# Fitting a nanobody to an actinomycete ABM domain

The site on this ABM domain-containing protein from Actinomycetes poses a mixed chemical problem. Its helices present alanine, glycine, serine and threonine, which offer little side chain to grip, among leucines and charged residues. A neighbouring strand places a valine between an aspartate and an arginine. A nanobody must cover the nonpolar patches while leaving the polar groups with partners.

Target sequence: MSEVIVVATISPKPGEEQAVRDAVLKAIPQVHDEPGCGKYALHEATGDSTDLVMIERWESTEALATHGSAPALTELGKAIGGLLAGPLDVRTFTAVPAGQDDKGAI

Starting nanobody: EVQLVESGGGLVQPGGSLTLSCAASGFAFSEYLMAWYRQAPGKKRELVAFINPEGLKAYMDSVKGRFTISRDNAKNSVYLQMNSLRAEDTAVYYCAALKEGSTEFSWGQGTLVTVSS

The two are predicted to dock like this:
């Protein structure tokens, strides 16, 4: 199985931005310990948007699916499920490595 | 014993729609992440979508907006609604199950979807 890249967009309800951000930050160390987690890195939108984006690398789609049912994500989902403007927007990609190793892949 | 039986595959024209079903038995369905994978001839099996016990969904990018995964815990079933079908969606589609906290998948036997004029 090849590695999979994930871009997950998290959109807090107005007024819930800090609570969502704090909850996501608390989950990160647990996710980093999950099998097959190569990267799990939180990003904030620039400008006026309050969206958060998680950029992830998993060793396989099976590792990603295992993450989807792991305690860290289950606990996060319970903490923020009522605080989001809509469901998570989760997109998956396969890398197309090119150029320098440290610049052409994440 | 975990048993997964897919149904709903068939021949459909490009732009058409199809609903796949997977009937599950032999386990506590509500505790499992359910997934659809597909395998086209000569290609590796790839994840299409999954839905965890809490209802979190993920899709491969090429099907997002066209496919919808859902589950009915009362009927021990998971579904894949496929709209705006394309020739590249032609594959054998497999239902898969993963117990929460586990890394070992159980697989169904597959149902063939052919998208052709």
């Amino acid at each position: 199985m090849s590695e999979v890249i994930v871009v997950a967009t998290i959109s807090p309800k107005p007024g819930e931005e800090q609570a969502v951000r704090d909850a996501v930050l608390k989950a990160i160390p647990q996710v980093h310990d999950e099998p097959g987690c190569g990267k799990y890195a939180l990003h904030e939108a620039t400008g006026d948007s309050t969206d958060l984006v998680m950029i992830e690398r998993w060793e396989s789609t099976e590792a990603l699916a295992t993450h989807g049912s792991a305690p860290a994500l289950t606990e996060l989902g319970k903490a923020i499920g009522g605080l989001l403007a809509g469901p998570l927007d989760v997109r998956t990609f396969t890398a197309v490595p090119a150029g320098q190793d440290d610049k052409g892949a994440i | 014993e975990v048993q997964l039986v897919e149904s709903g595959g068939g021949l459909v024209q490009p732009g058409g729609s199809l609903t796949l079903s997977c009937a599950a038995s032999g386990f506590a369905f509500s505790e499992y992440l359910m997934a659809w994978y597909r395998q086209a001839p000569g290609k590796k099996r790839e994840l299409v979508a999954f839905i965890n016990p809490e209802g979190l969904k993920a899709y491969m990018d090429s099907v997002k907006g066209r496919f919808t995964i859902s589950r009915d815990n009362a009927k021990n079933s998971v579904y894949l609604q496929m709209n705006s079908l394309r020739a590249e969606d032609t594959a054998v589609y497999y239902c898969a199950a993963l117990k929460e906290g586990s890394t070992e998948f159980s697989w169904g036997q597959g149902t063939l979807v052919t998208v052709s004029s």

All structures and outcomes are computed rather than measured, with each mutant judged by how a structure prediction model rates its interface. Numbering is sequential along each chain, not by an antibody scheme, and residues belong to the nanobody unless marked as the target's.

Initially, CDR1 and CDR3 meet the helices, CDR2 spans helices and strand, and framework D61 and K64 form salt bridges with target R91 and D89. Each mutant is made from and compared with the working design, the best so far.

## 1. L33->W / L56->I / F105->W

L33 in CDR1 lies against target A65, G68 and S69, L56 in CDR2 against target L73 and L88, and F105 in CDR3 against target E62 and A65. The mutant ranks far worse and is dropped. The model cannot place it reliably, perhaps because two tryptophans crowd a closely approached helix.

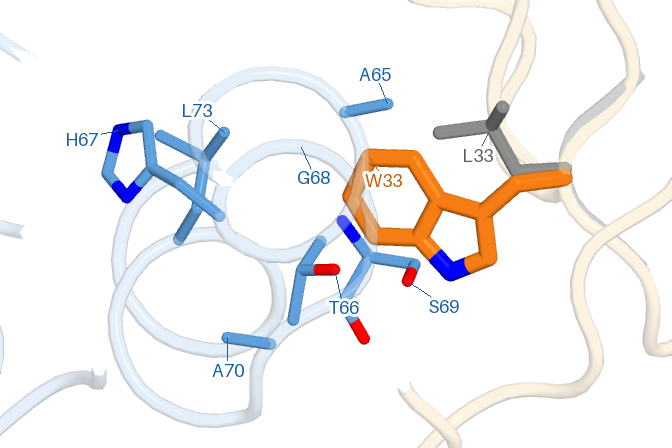
L33->W is overlaid on the earlier pose near target A65, G68 and S69, with the old side chain gray, the new orange and target residues blue. Each close-up shows one of several predicted models, with close polar atoms joined by dashes; the text goes by what most predictions agree on, which may be fewer bonds.

## 2. A58->V / E100->T

A58 in CDR2 contacts target V90, while E100 in CDR3 rests on target S69 and hydrogen-bonds to target T74. This pair ranks far better and becomes the working design. V58 still meets target V90, T100 only grazes target S69, and L98 loosens from target A65. Valine may cover the nonpolar strand patch more fully, although neither mutation is tested alone.

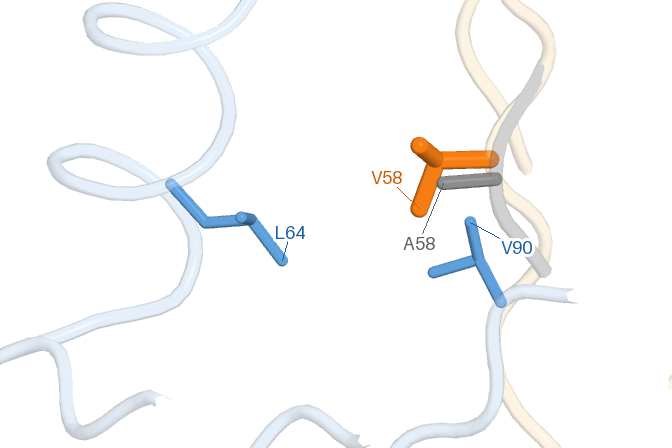
A58->V is shown with target L64 and V90.

## 3. F50->T / L56->I / S102->P

F50 in CDR2 covers target L64, A65 and G68, L56 meets target L88, and S102 in CDR3 brushes target T66 and S69. By the model, binding is far less likely. No dependable arrangement emerges. Losing the aromatic ring could leave a gap over the helix, and proline could distort CDR3.

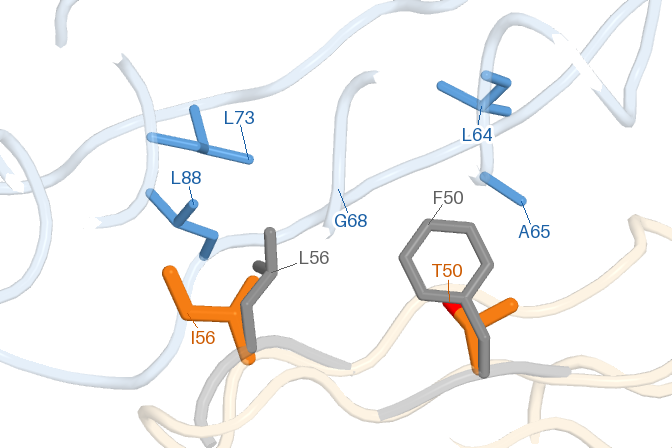
F50->T / L56->I is overlaid on the earlier pose beside target L64, A65, L73 and L88.

## 4. T100->E / G101->Y / S102->L

In CDR3, G101 shares a backbone-to-backbone hydrogen bond with target S69, which T100 and S102 touch lightly. The ranking is far worse, and the placement is uncertain. Bulky replacements may prevent the loop from turning close to the target.

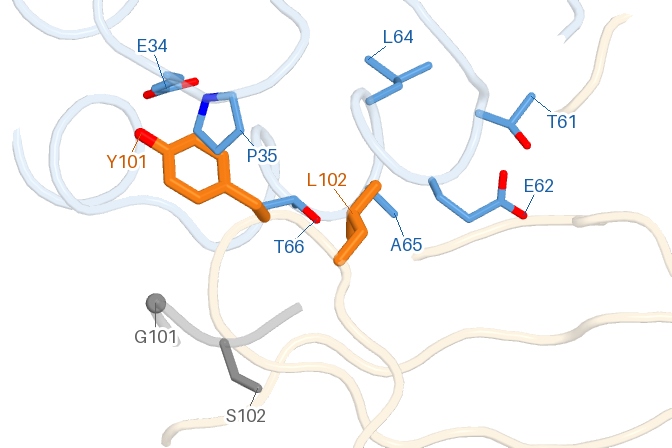
G101->Y / S102->L is superimposed on the earlier pose near target E62, A65 and T66.

## 5. L56->I / T100->E

L56 leans on target L88, and T100 skims target S69. The mutant ranks about the same, so the working design stands. I56 reaches target L73 and L88, E100 makes only glancing contacts, and E54 gains contact with target K78. Restoring glutamate at little apparent cost points to V58 as the source of mutant 2's gain, unless isoleucine masks a loss.

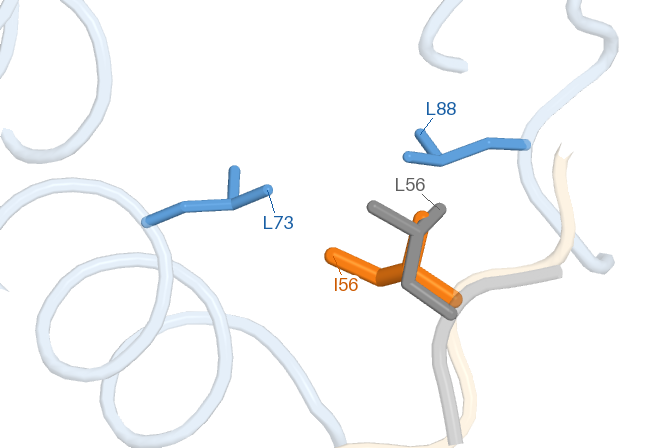
L56->I appears beside target L73 and L88.

## 6. E54->L / L56->Y / S102->L

E54 in CDR2 just reaches target T74 and K78, L56 contacts target L88, and S102 grazes target T66 and S69. The model finds this mutant far less likely to bind and gives it no reliable position. Tyrosine may fit poorly against the target leucines, although S102->L, shared with mutant 4, is also suspect.

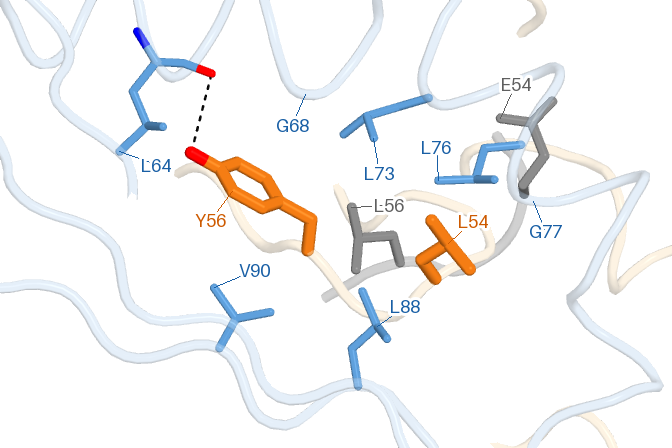
L56->Y / E54->L is shown with target L73, G77, L88 and V90.

## 7. Y59->W / L98->F

Y59 in CDR2 lightly touches target T92, as L98 in CDR3 does target A65, T66 and S69. Enlarging both ranks far worse. W59 makes a backbone hydrogen bond to target T92 and F98 presses on target T66, but K64 loses its packing with target R91, and G101 its bond to target S69. The larger rings may shift the nanobody, gaining local contacts at others' expense.

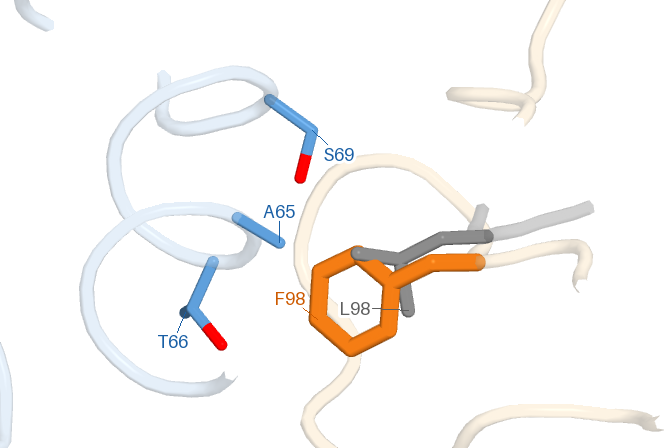
L98->F appears with target A65, T66 and S69.

## 8. L33->F / K99->M

L33 sits over target G68 and S69, and K99 in CDR3 skirts the latter. Predicted binding becomes far less likely, with no trustworthy complex. As in mutant 1, an aromatic ring at position 33 may be too large so near the helix backbone.

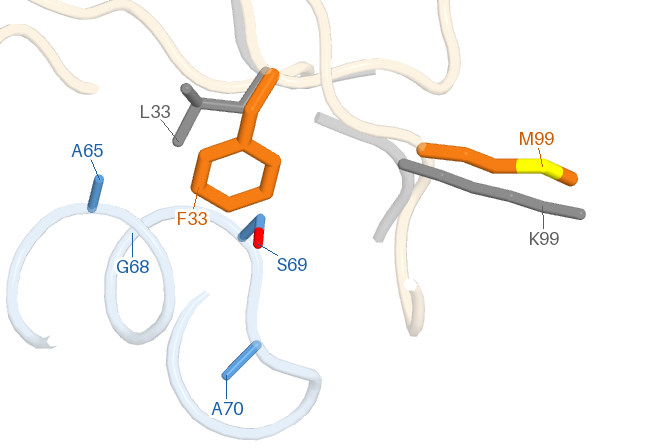
L33->F / K99->M is laid onto the earlier pose near target G68 and S69.

## 9. L56->H / G101->V

L56 adjoins target L88, and G101 bonds to the backbone of target S69. This combination ranks far worse, and its position is unresolved. Histidine brings polarity to a hydrocarbon patch, while branched valine restricts the backbone more than glycine does. Either could be responsible.

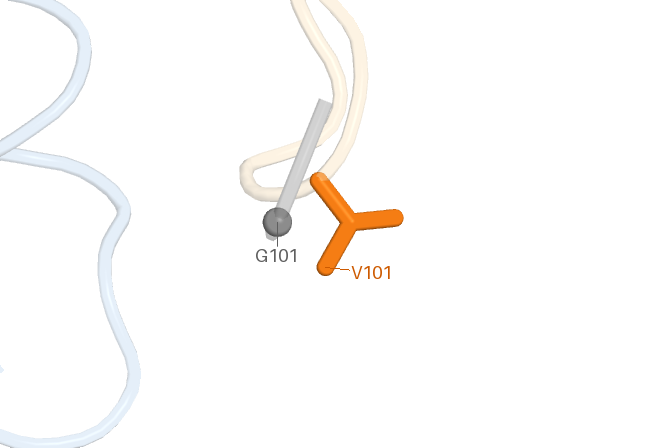
G101->V is overlaid on the earlier pose, with no target residue close enough to draw.

## 10. P53->V / E54->V / G55->D

In CDR2, P53 and G55 lack steady target contacts, and E54 brushes target T74 and K78. The mutant ranks better, and all three mutations carry forward. V53 settles against target T74, V54 against target G77 and K78, and L98 against target S69, while D55 has no consistent partner. The valines plausibly suit the threonine methyl, exposed glycine and lysine hydrocarbon stem, but individual contributions are unknown.

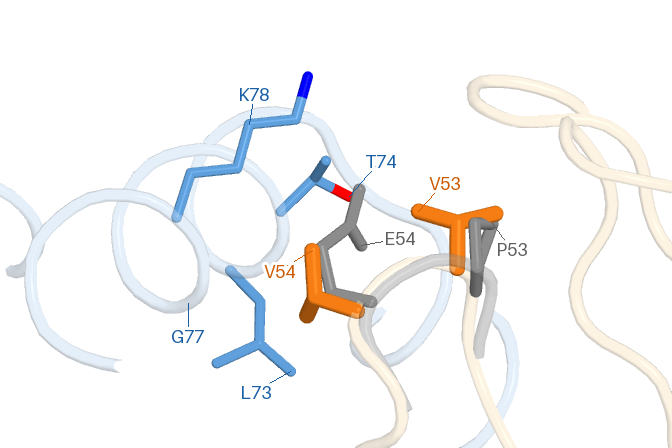
E54->V / P53->V is shown beside target T74, G77 and K78.

## 11. L33->T / L56->K / T100->L

L33 covers target G68 and S69, L56 now engages target L73 and L88, and T100 grazes target S69. The result ranks far worse than the new working design and cannot be placed with confidence. Burying charge among leucines is a likely cost, possibly compounded by reduced coverage at position 33.

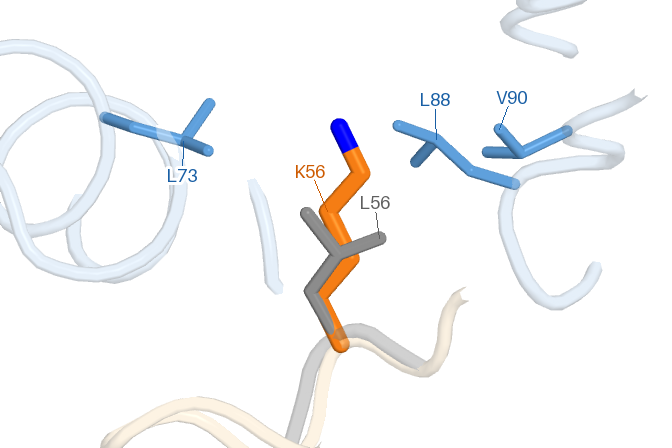
L56->K is superimposed on the earlier pose near target L73, L88 and V90.

## 12. L33->V / K99->N / S102->D

L33 spans target G68 and S69, K99 brushes target S69, and S102 skims target T66 and S69. Binding is far less likely, by the model. V33 retains only target S69, while N99 and D102 stay peripheral. F50 loses target G68 and V54 loses target G77, although Y37 gains a hydrogen bond to target E62 and N52 closes on target G68. Shortening residue 33 may reseat the nanobody unfavorably.

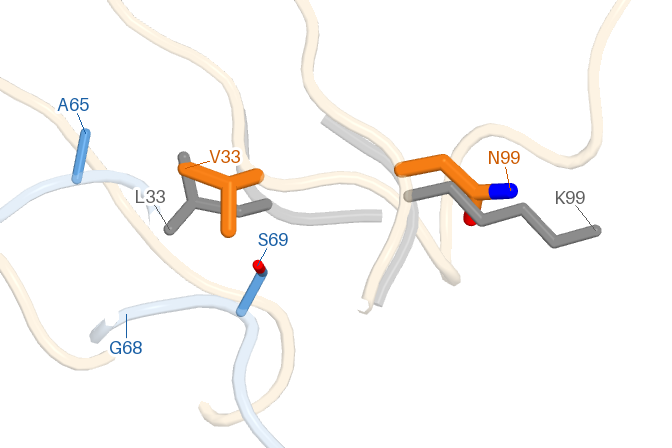
L33->V / K99->N appears with target A65, G68 and S69.

## 13. L56->I / Y59->R

L56 rests against target L73 and L88, and Y59 just reaches target T92. The ranking is essentially unchanged, and neither mutation is kept. I56 holds both leucines, and R59 only brushes target V90 and T92. The isomer appears to preserve the nonpolar fit, with arginine tolerated at the margin.

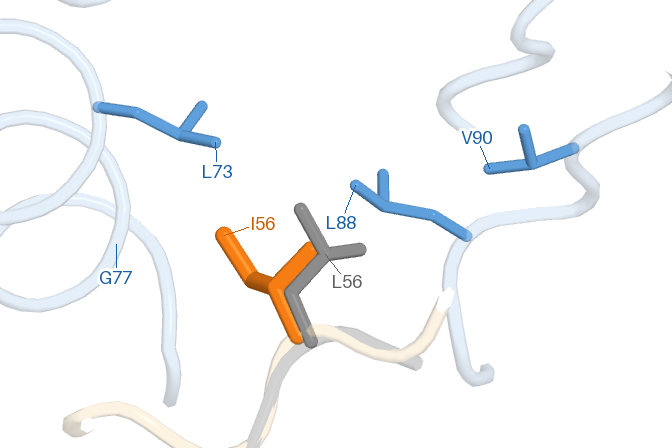
L56->I is shown among target L73, G77, L88 and V90.

## 14. L33->T / V54->L / L98->S

L33 contacts target G68 and S69, V54 target G77 and K78, and L98 target S69. This mutant ranks far worse. T33 loses target G68, S98 scarcely reaches target S69, and L54 takes over target T74 from V53. M60, D61 and T103 gain packing with target T61, T92 and T66, respectively. Exchanging two leucines for small polar residues probably costs more than these contacts return.

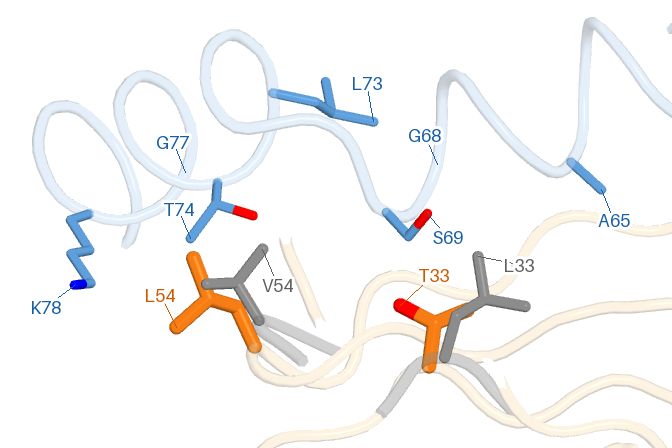
V54->L / L33->T appears with target G68, S69, T74, G77 and K78.

## 15. Y59->T / K99->R / G101->A

Y59 grazes target T92, while K99 and, in this working design, G101 only brush target S69. The model finds binding about equally likely, so the working design stays. T59 and R99 remain marginal. A101 bonds backbone to backbone with target S69 and meets target P71, and D61 adds contacts with target R91 and T92, but V53 loses target T74. Position 101 seems to have room for a methyl group.

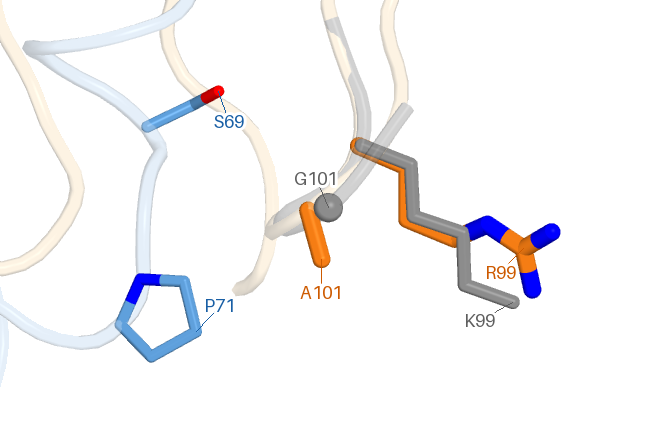
G101->A / K99->R is shown near target S69 and P71.

## 16. L56->I / K57->I / K99->G

L56 lies against target L73 and L88, K57 in CDR2 skims target V90, and K99 skims target S69. The mutant ranks better and becomes the working design. The new residues keep the same partners, so contacts do not explain the gain. Because mutants 5 and 13 carry I56 without improving, I57 or G99 may contribute, perhaps through loop shape.

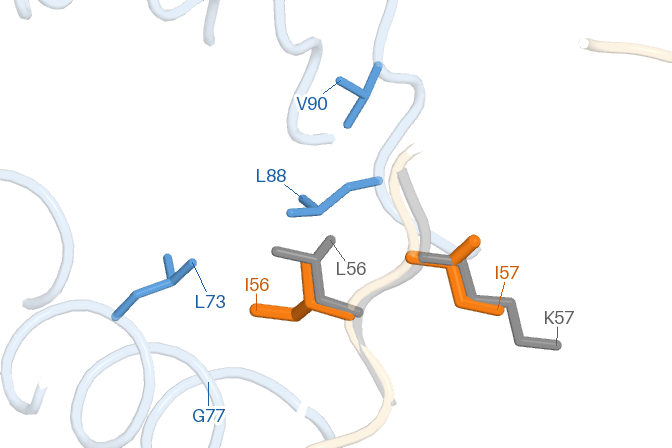
L56->I / K57->I appears beside target L73, L88 and V90.

## The resulting design

Mutant 16 is the best overall and ranks far better than the start, with a confidently predicted interface. It carries P53->V / E54->V / G55->D / L56->I / K57->I / A58->V / K99->G / E100->T.

Final sequence: EVQLVESGGGLVQPGGSLTLSCAASGFAFSEYLMAWYRQAPGKKRELVAFINVVDIIVYMDSVKGRFTISRDNAKNSVYLQMNSLRAEDTAVYYCAALGTGSTEFSWGQGTLVTVSS

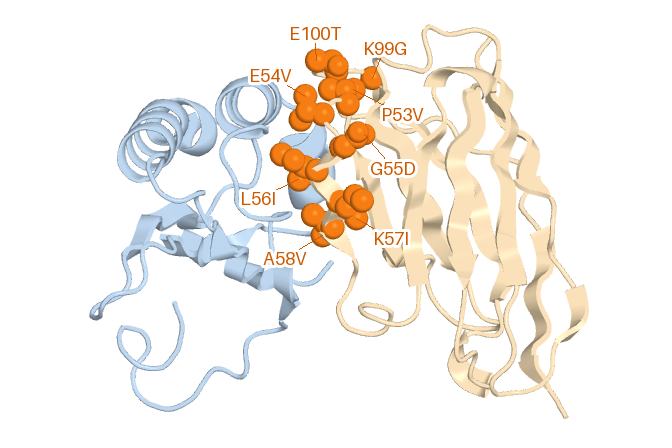
The whole final complex shows the target in pale blue, the nanobody in pale orange and side chains that differ from the start as orange spheres.

## What the target asks of a binder

The predictions favor an aliphatic CDR2 face: valines at 53 and 54 against target T74, G77 and K78, leucine or isoleucine at 56 against target L73 and L88, and valine at 58 on target V90. L33, F50, L98 and F105 cover the helical surface from target L64 to S69. Polar anchors complete the interface, with N52 and G101 bonding to the backbone of target G68 and S69, and D61 and K64 pairing with target R91 and D89.

The model disfavors mutants that enlarge or shrink L33 or L98, remove the F50 ring, put aromatic or charged residues at 56, go beyond alanine in size at 101, or replace S102. These mutations all occur alongside others, so each warning is an inference. Overall, the predictions favor closely fitted nonpolar side chains over added bulk, with the framework salt bridges left intact.